# Substitutions in a minibinder against a Chloroflexota CMD domain protein

The target was a CMD domain protein from Chloroflexota.

Target sequence: MLDIFQTVVAKAAGITSDSKLASVFSGRADLMELTENSHEASLRPKNYGGLSYSERAGLACRMAKLNNDQVLATHYEGLFGDGSQALSDPAFDGGSDSRLRAIIRHTDLITTNPKTAVAGDVAALQSVGMNDPDIVRLSQLIAFVSYQIRVVQSLRLMAEVA

Starting binder sequence: MSLEEALDEALNDAAEKMMSLMALFFYLAAPSKSAGADLDDDDDDNSSLVRALREFLDSFASKDSDQFDKAVLKFLASAGDEIDEYEE

This is the structural model for those sequences.
Amino acid sequence: MLDIFQTVVAKAAGITSDSKLASVFSGRADLMELTENSHEASLRPKNYGGLSYSERAGLACRMAKLNNDQVLATHYEGLFGDGSQALSDPAFDGGSDSRLRAIIRHTDLITTNPKTAVAGDVAALQSVGMNDPDIVRLSQLIAFVSYQIRVVQSLRLMAEVA
Amino acid sequence: MSLEEALDEALNDAAEKMMSLMALFFYLAAPSKSAGADLDDDDDDNSSLVRALREFLDSFASKDSDQFDKAVLKFLASAGDEIDEYEE
Repeated sequence: MLDIFQTVVAKAAGITSDSKLASVFSGRADLMELTENSHEASLRPKNYGGLSYSERAGLACRMAKLNNDQVLATHYEGLFGDGSQALSDPAFDGGSDSRLRAIIRHTDLITTNPKTAVAGDVAALQSVGMNDPDIVRLSQLIAFVSYQIRVVQSLRLMAEVA
Repeated sequence: MSLEEALDEALNDAAEKMMSLMALFFYLAAPSKSAGADLDDDDDDNSSLVRALREFLDSFASKDSDQFDKAVLKFLASAGDEIDEYEE
């Protein structure tokens, strides 16, 4: 049985079994467990394809920083090891690596202004050699991390009001 | 609004926005495969993954928000298996 107070969401939101929100949080243990499973599927899938575990964690850290979420950023720094420090930095634009530039541009666009996504955004990823499965892998990661950030930040606001 | 209702609303709102983004992106990716597609939906080269997402969204169009949230998270948890099947 999963301890929902040991999930990434609970830790990032500062929720423990002693918190004012503990019973409310436990009331949705089903969704919190599914969220934790989705974290694993997005950050460490069995088949990572063309998007490595280190890159996934680095991009997730970048997304957390773009949303001013230092707790989640620190969580994801713990996951990417030595390989993705530059990728995790919102100031890094990919340098001379055309693949990284396209991935970063897409990640930042969706993170900061998702309503502007158009067919040309997919074509830009294809033009640097990303196949459709890898584009879907990137989209899965961005969608999950965006969901997670919204949930954590909502829980923190609820805790302040409680 | 109770704290329980506030949490449910936050979870549902986050899930809806996430799935709207996923649906749009997968839909946009499907036209990039149209060189191999024809006028019939049954022959789309990306049809297994895109169709699975479309069928999921259609089956929950007027659904209970609780079942929608669970279905979204279950889909994300299994998306790797769907991608692996597509690559074969």

All structures and binding outcomes described here were predicted by computation, and none was measured experimentally.

## 1. Positions 8 and 25

With leucine in place of Asp8 and methionine in place of Phe25, both in helix 1, the binder ranked worse than the starting design. Neither sequence could be placed reliably on the target, so contacts offered no explanation, and the starting design was retained.

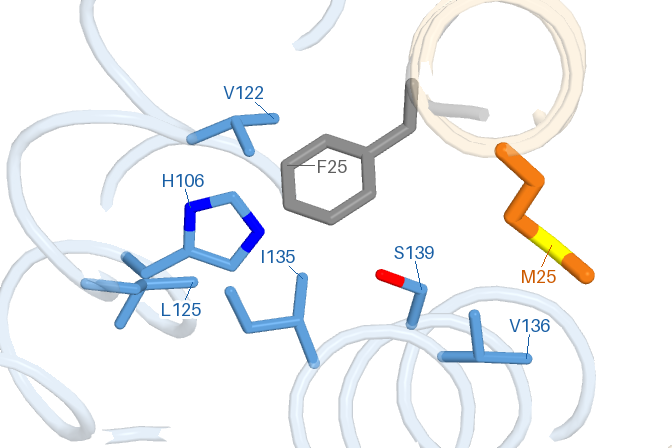
Methionine (orange) in place of binder Phe25 (gray), with target residues in blue, including His106, Val122 and Ser139. Each close-up shows one of several predicted models, with close polar atoms joined by dashes; the discussion ignores those that don't recur across predictions.

## 2. Position 25

Glutamate in place of Phe25 ranked better and was kept. The binder now took a defined pose, in which Glu25 hydrogen-bonded to target His106 and Ser139 and lay against target Ile110. A carboxylate suits these polar partners better than phenylalanine or methionine does, which probably helped anchor helix 1.

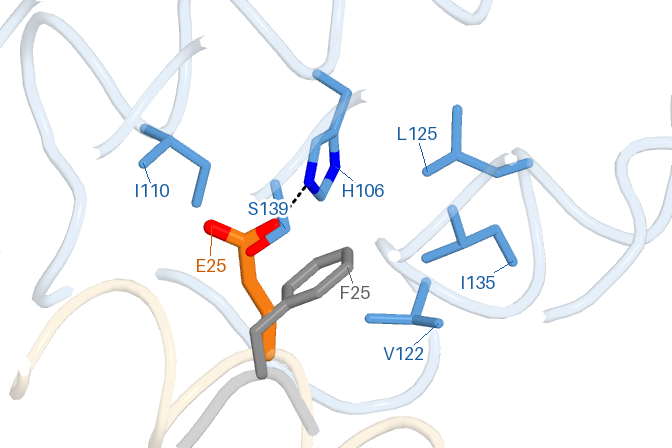
Glutamate in place of binder Phe25, with target His106, Ile110 and Ser139.

## 3. Position 76

Predicted affinity fell sharply with glutamine in place of Leu76, in helix 3. The leucine had rested against target Gln140 and Phe144, its backbone hydrogen-bonding to the former. The variant had no dependable pose and was discarded. A polar amide may have been a poor partner for the aromatic ring.

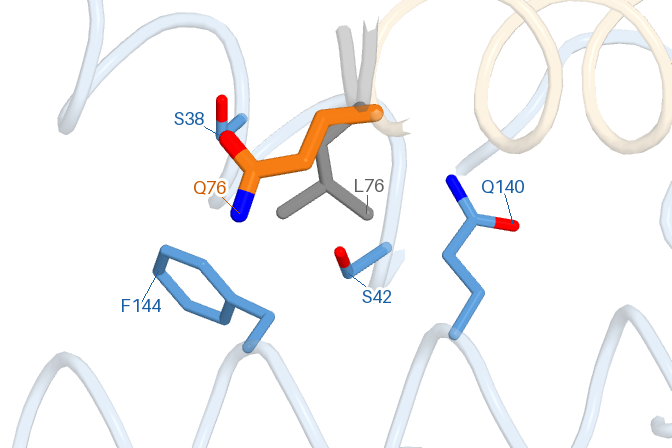
Glutamine in place of binder Leu76, overlaid on the earlier pose, with target Gln140 and Phe144.

## 4. Position 7

Aspartate in place of Leu7 made the design far less likely to bind, by the model, and was rejected. This helix 1 leucine had nestled among target Val24, Arg28, Leu155 and Met158. With aspartate the pose became uncertain, plausibly because burying a charge in this largely hydrophobic patch is costly.

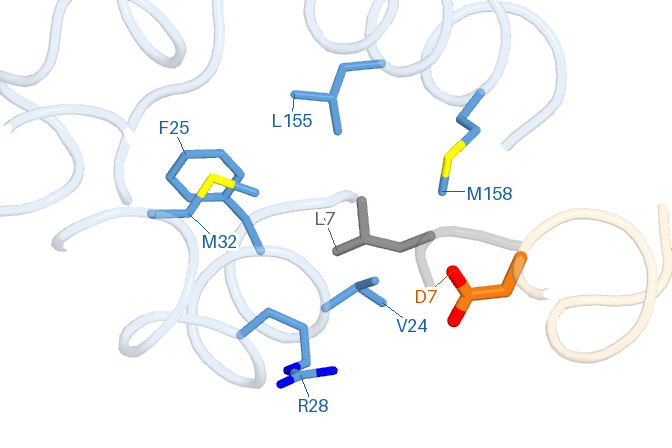
Aspartate in place of binder Leu7, overlaid on the earlier pose, with target Val24, Arg28, Leu155 and Met158.

## 5. Position 73

The design with alanine in place of Leu73 ranked far worse and was dropped. From helix 3, the leucine had packed against target Leu34 and Tyr147 and made a backbone hydrogen bond to target Ser38. No reliable pose remained, suggesting that a methyl group was too small to sustain this packing.

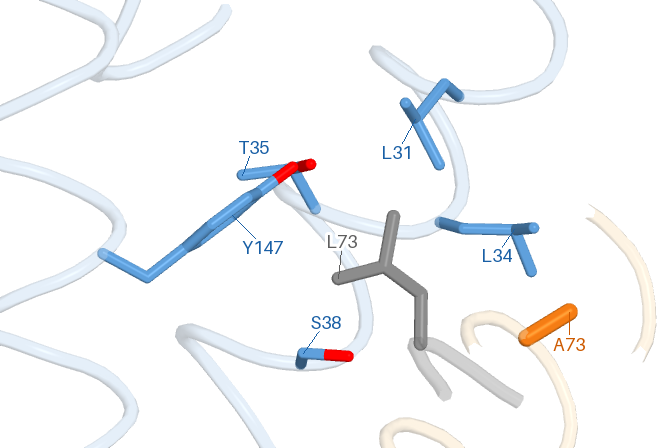
Alanine in place of binder Leu73, with target Leu34, Ser38 and Tyr147.

## 6. Positions 17 and 21

Arginine in place of Lys17 and isoleucine in place of Leu21 together raised predicted affinity, and both helix 1 substitutions were carried forward. The arginine, like the lysine, lay against target Arg150 despite their shared positive charge. The isoleucine kept leucine's contacts with target Ile110 and Ala143 but not Pro114. These differences did not explain the gain, and neither substitution could be credited alone.

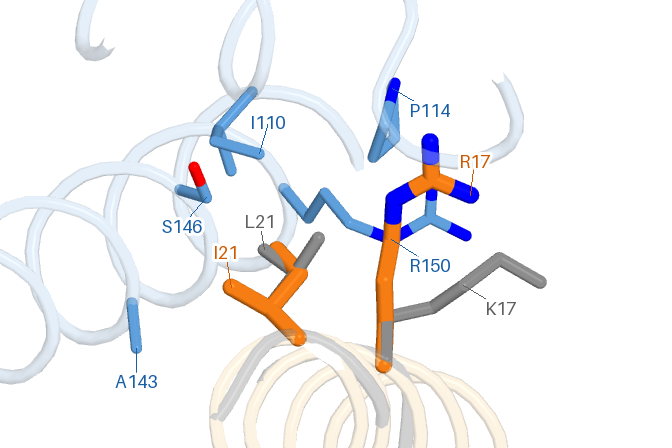
Arginine and isoleucine in place of binder Lys17 and Leu21, with target Ile110, Pro114, Ala143 and Arg150.

## 7. Position 79

Methionine in place of Ala79, in helix 3, ranked far worse than the best design so far, which was retained. The alanine had only grazed target Gln140. The methionine brushed target Ser38, Ala41, Ser42, Gln140 and Phe144 without packing firmly. The pose shifted, perhaps to accommodate the longer side chain, and binder Asp66 lost its salt bridge to target Arg28.

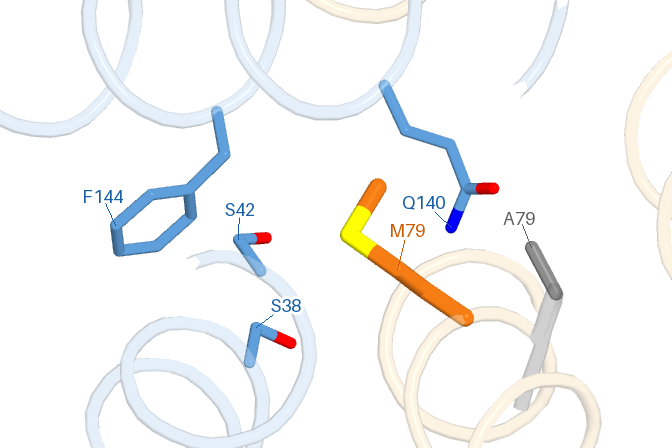
Methionine in place of binder Ala79, with target Ser38, Ser42, Gln140 and Phe144.

## 8. Position 77

By the model, isoleucine in place of Ala77 made the design more likely to bind, and it was adopted. The alanine, in helix 3, had reached only target Asn37, whereas isoleucine also covered target Leu34 and Ser38. The added packing apparently outweighed losses elsewhere, including a salt bridge between binder Asp84 and target Arg137.

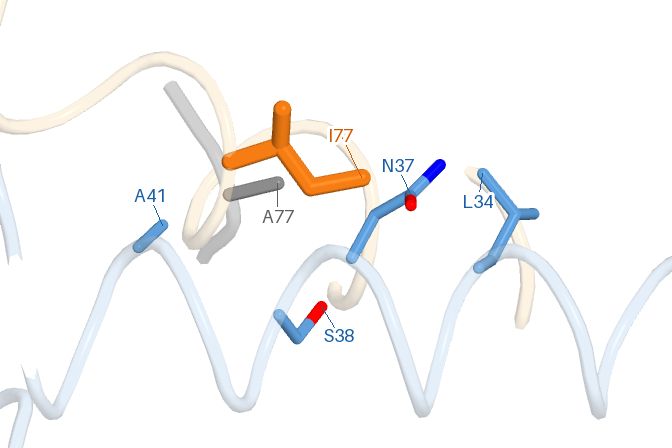
Isoleucine in place of binder Ala77, with target Leu34, Asn37 and Ser38.

## 9. Position 86

Isoleucine in place of Tyr86, near the end of helix 3, lowered predicted affinity and was not kept. The tyrosine had lain against target Pro133, which isoleucine scarcely reached, and binder Leu49 also lost contact with that proline. Aromatic rings stack well on proline, which may explain the preference.

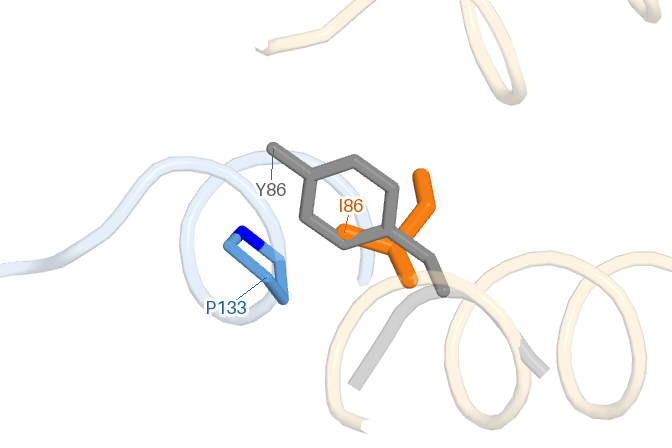
Isoleucine in place of binder Tyr86, with target Pro133.

## 10. Position 83

With alanine in place of Ile83, in helix 3, the design ranked worse and was set aside. Both side chains contacted target Pro133, Val136 and Arg137. However, binder Leu49, Val50 and Leu53 in helix 2 lost contacts with the same region. Although other contacts formed, the bulkier isoleucine may have supported this patch better.

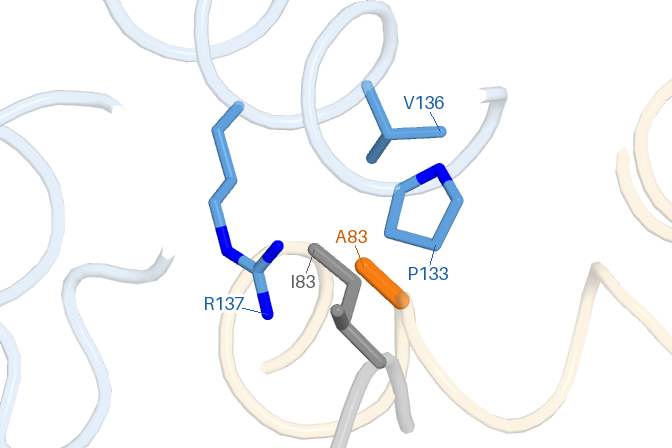
Alanine in place of binder Ile83, with target Pro133, Val136 and Arg137.

## 11. Position 31

Predicted affinity fell with leucine in place of Pro31, so this loop kept its proline. The proline had made no consistent target contact, and leucine only skimmed target Ala119. Binder Ser32 and Lys33 gained polar contacts, but helix 2 lost packing against target Asp132, Pro133 and Val136. Proline's rigidity may have helped position that helix.

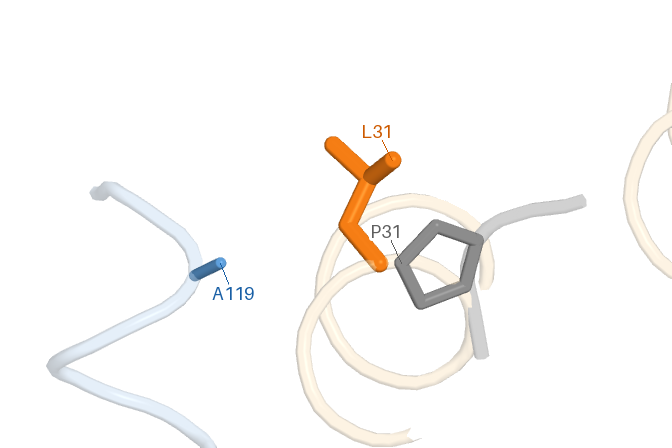
Leucine in place of binder Pro31, with target Ala119.

## 12. Position 79

Methionine in place of Ala79, now in a binder carrying Ile77, ranked better and was carried forward. The methionine settled against target Gln140, which alanine had hardly touched, and binder Ser47 gained a hydrogen bond to target Asp132. Only Ile77 distinguished this sequence from design 7, so its packing may have steadied helix 3 enough to accommodate methionine.

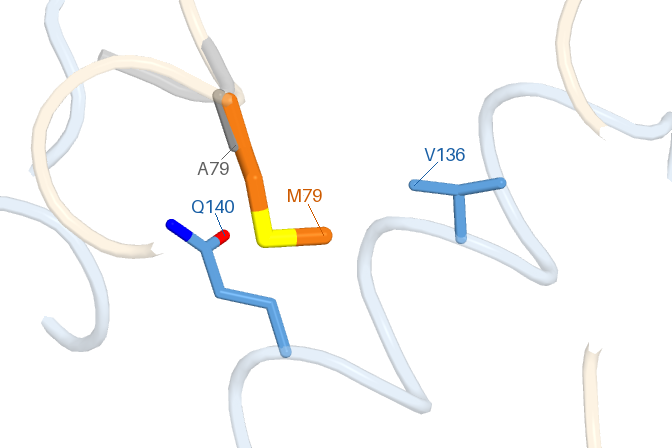
Methionine in place of binder Ala79, with target Val136 and Gln140.

## 13. Positions 17 and 76

A design combining valine in place of Arg17 with glutamine in place of Leu76 was less likely to bind, by the model, and was discarded. Valine removed the like-charge pairing with target Arg150 and added contact with target Pro114. Glutamine hydrogen-bonded to target Ser42 and the Gln140 backbone but gave up packing against target Ser38 and Phe144. Design 3 pointed to glutamine as the likely liability, though valine's own effect remained unknown.

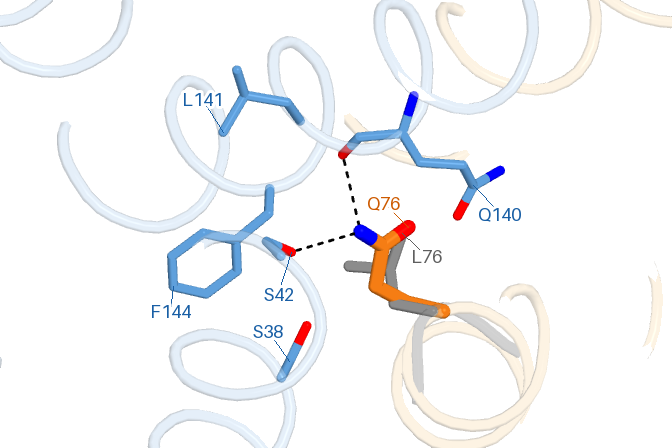
Glutamine in place of binder Leu76, with target Ser38, Ser42, Gln140 and Phe144.

## 14. Position 73

Serine in place of Leu73 caused a large fall in predicted affinity and was rejected. Serine made only glancing contact with target Leu31 and Leu34, losing leucine's packing against target Tyr147 and its backbone hydrogen bond to target Ser38. As with alanine, a small side chain seemed unable to fill this site.

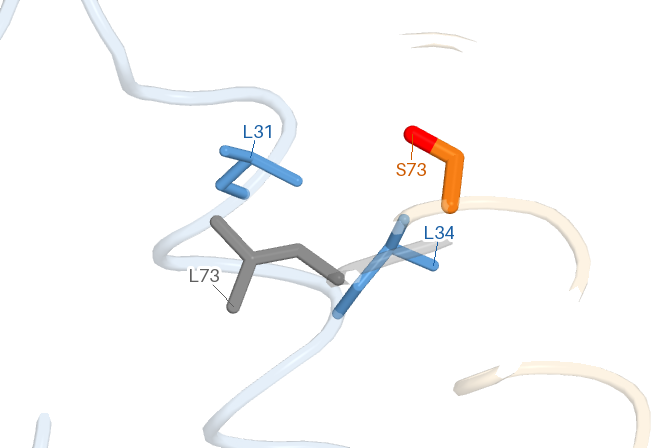
Serine in place of binder Leu73, with the earlier binder overlaid on the new pose beside target Leu31 and Leu34.

## 15. Positions 76 and 83

Glutamine in place of Leu76, together with alanine in place of Ile83, ranked worse than the best design so far, and neither was kept. Glutamine hydrogen-bonded to target Ser38, Ser42 and Gln140 but again lost target Phe144. Alanine retained isoleucine's partners, while binder Ser47 parted from target Asp132. Each substitution had ranked worse alone, so both may have contributed.

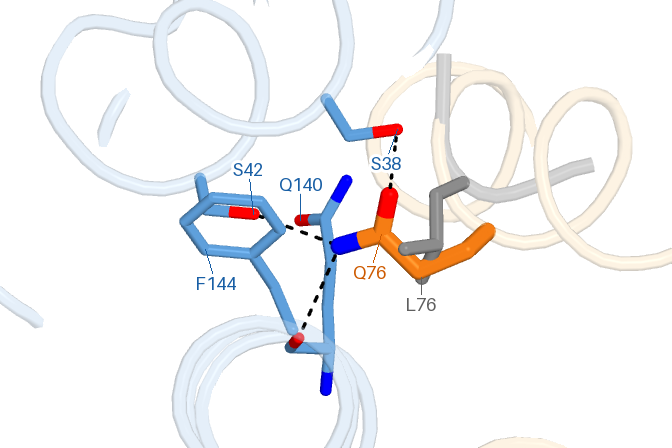
Glutamine in place of binder Leu76, beside target Ser38, Ser42, Gln140 and Phe144.

## The best design and what the predictions favored

Design 12 was the best overall, ranking far better than the start, with a confidently predicted interface. It carried Arg17, Ile21, Glu25, Ile77 and Met79.

Final binder sequence: MSLEEALDEALNDAAERMMSIMALEFYLAAPSKSAGADLDDDDDDNSSLVRALREFLDSFASKDSDQFDKAVLKFLISMGDEIDEYEE

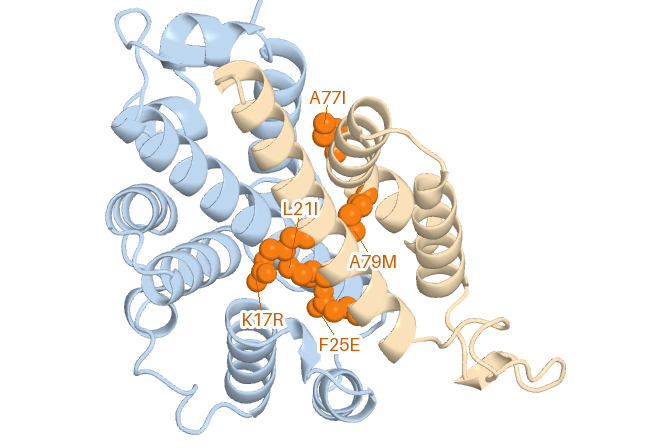
The final complex, with the target in pale blue, the binder in pale orange and side chains that differ from the start as orange spheres.

The predictions favored hydrophobic packing from binder helices 1 and 3, together with a polar anchor, Glu25, facing target His106 and Ser139. Leucine suited binder position 7 against target Val24, Leu155 and Met158, position 73 against target Leu34 and Tyr147, and position 76 against target Phe144. Isoleucine was preferred to alanine at binder positions 77 and 83, and tyrosine to isoleucine at 86, beside target Pro133. Methionine at binder position 79 helped only once Ile77 was present, and binder Arg17 and Ile21 were supported only as a pair.

By the model, the binder substitutions to avoid were a negative charge at position 7, small side chains at 73 or 83, leucine for the loop proline at 31, and glutamine at 76, even where it added hydrogen bonds.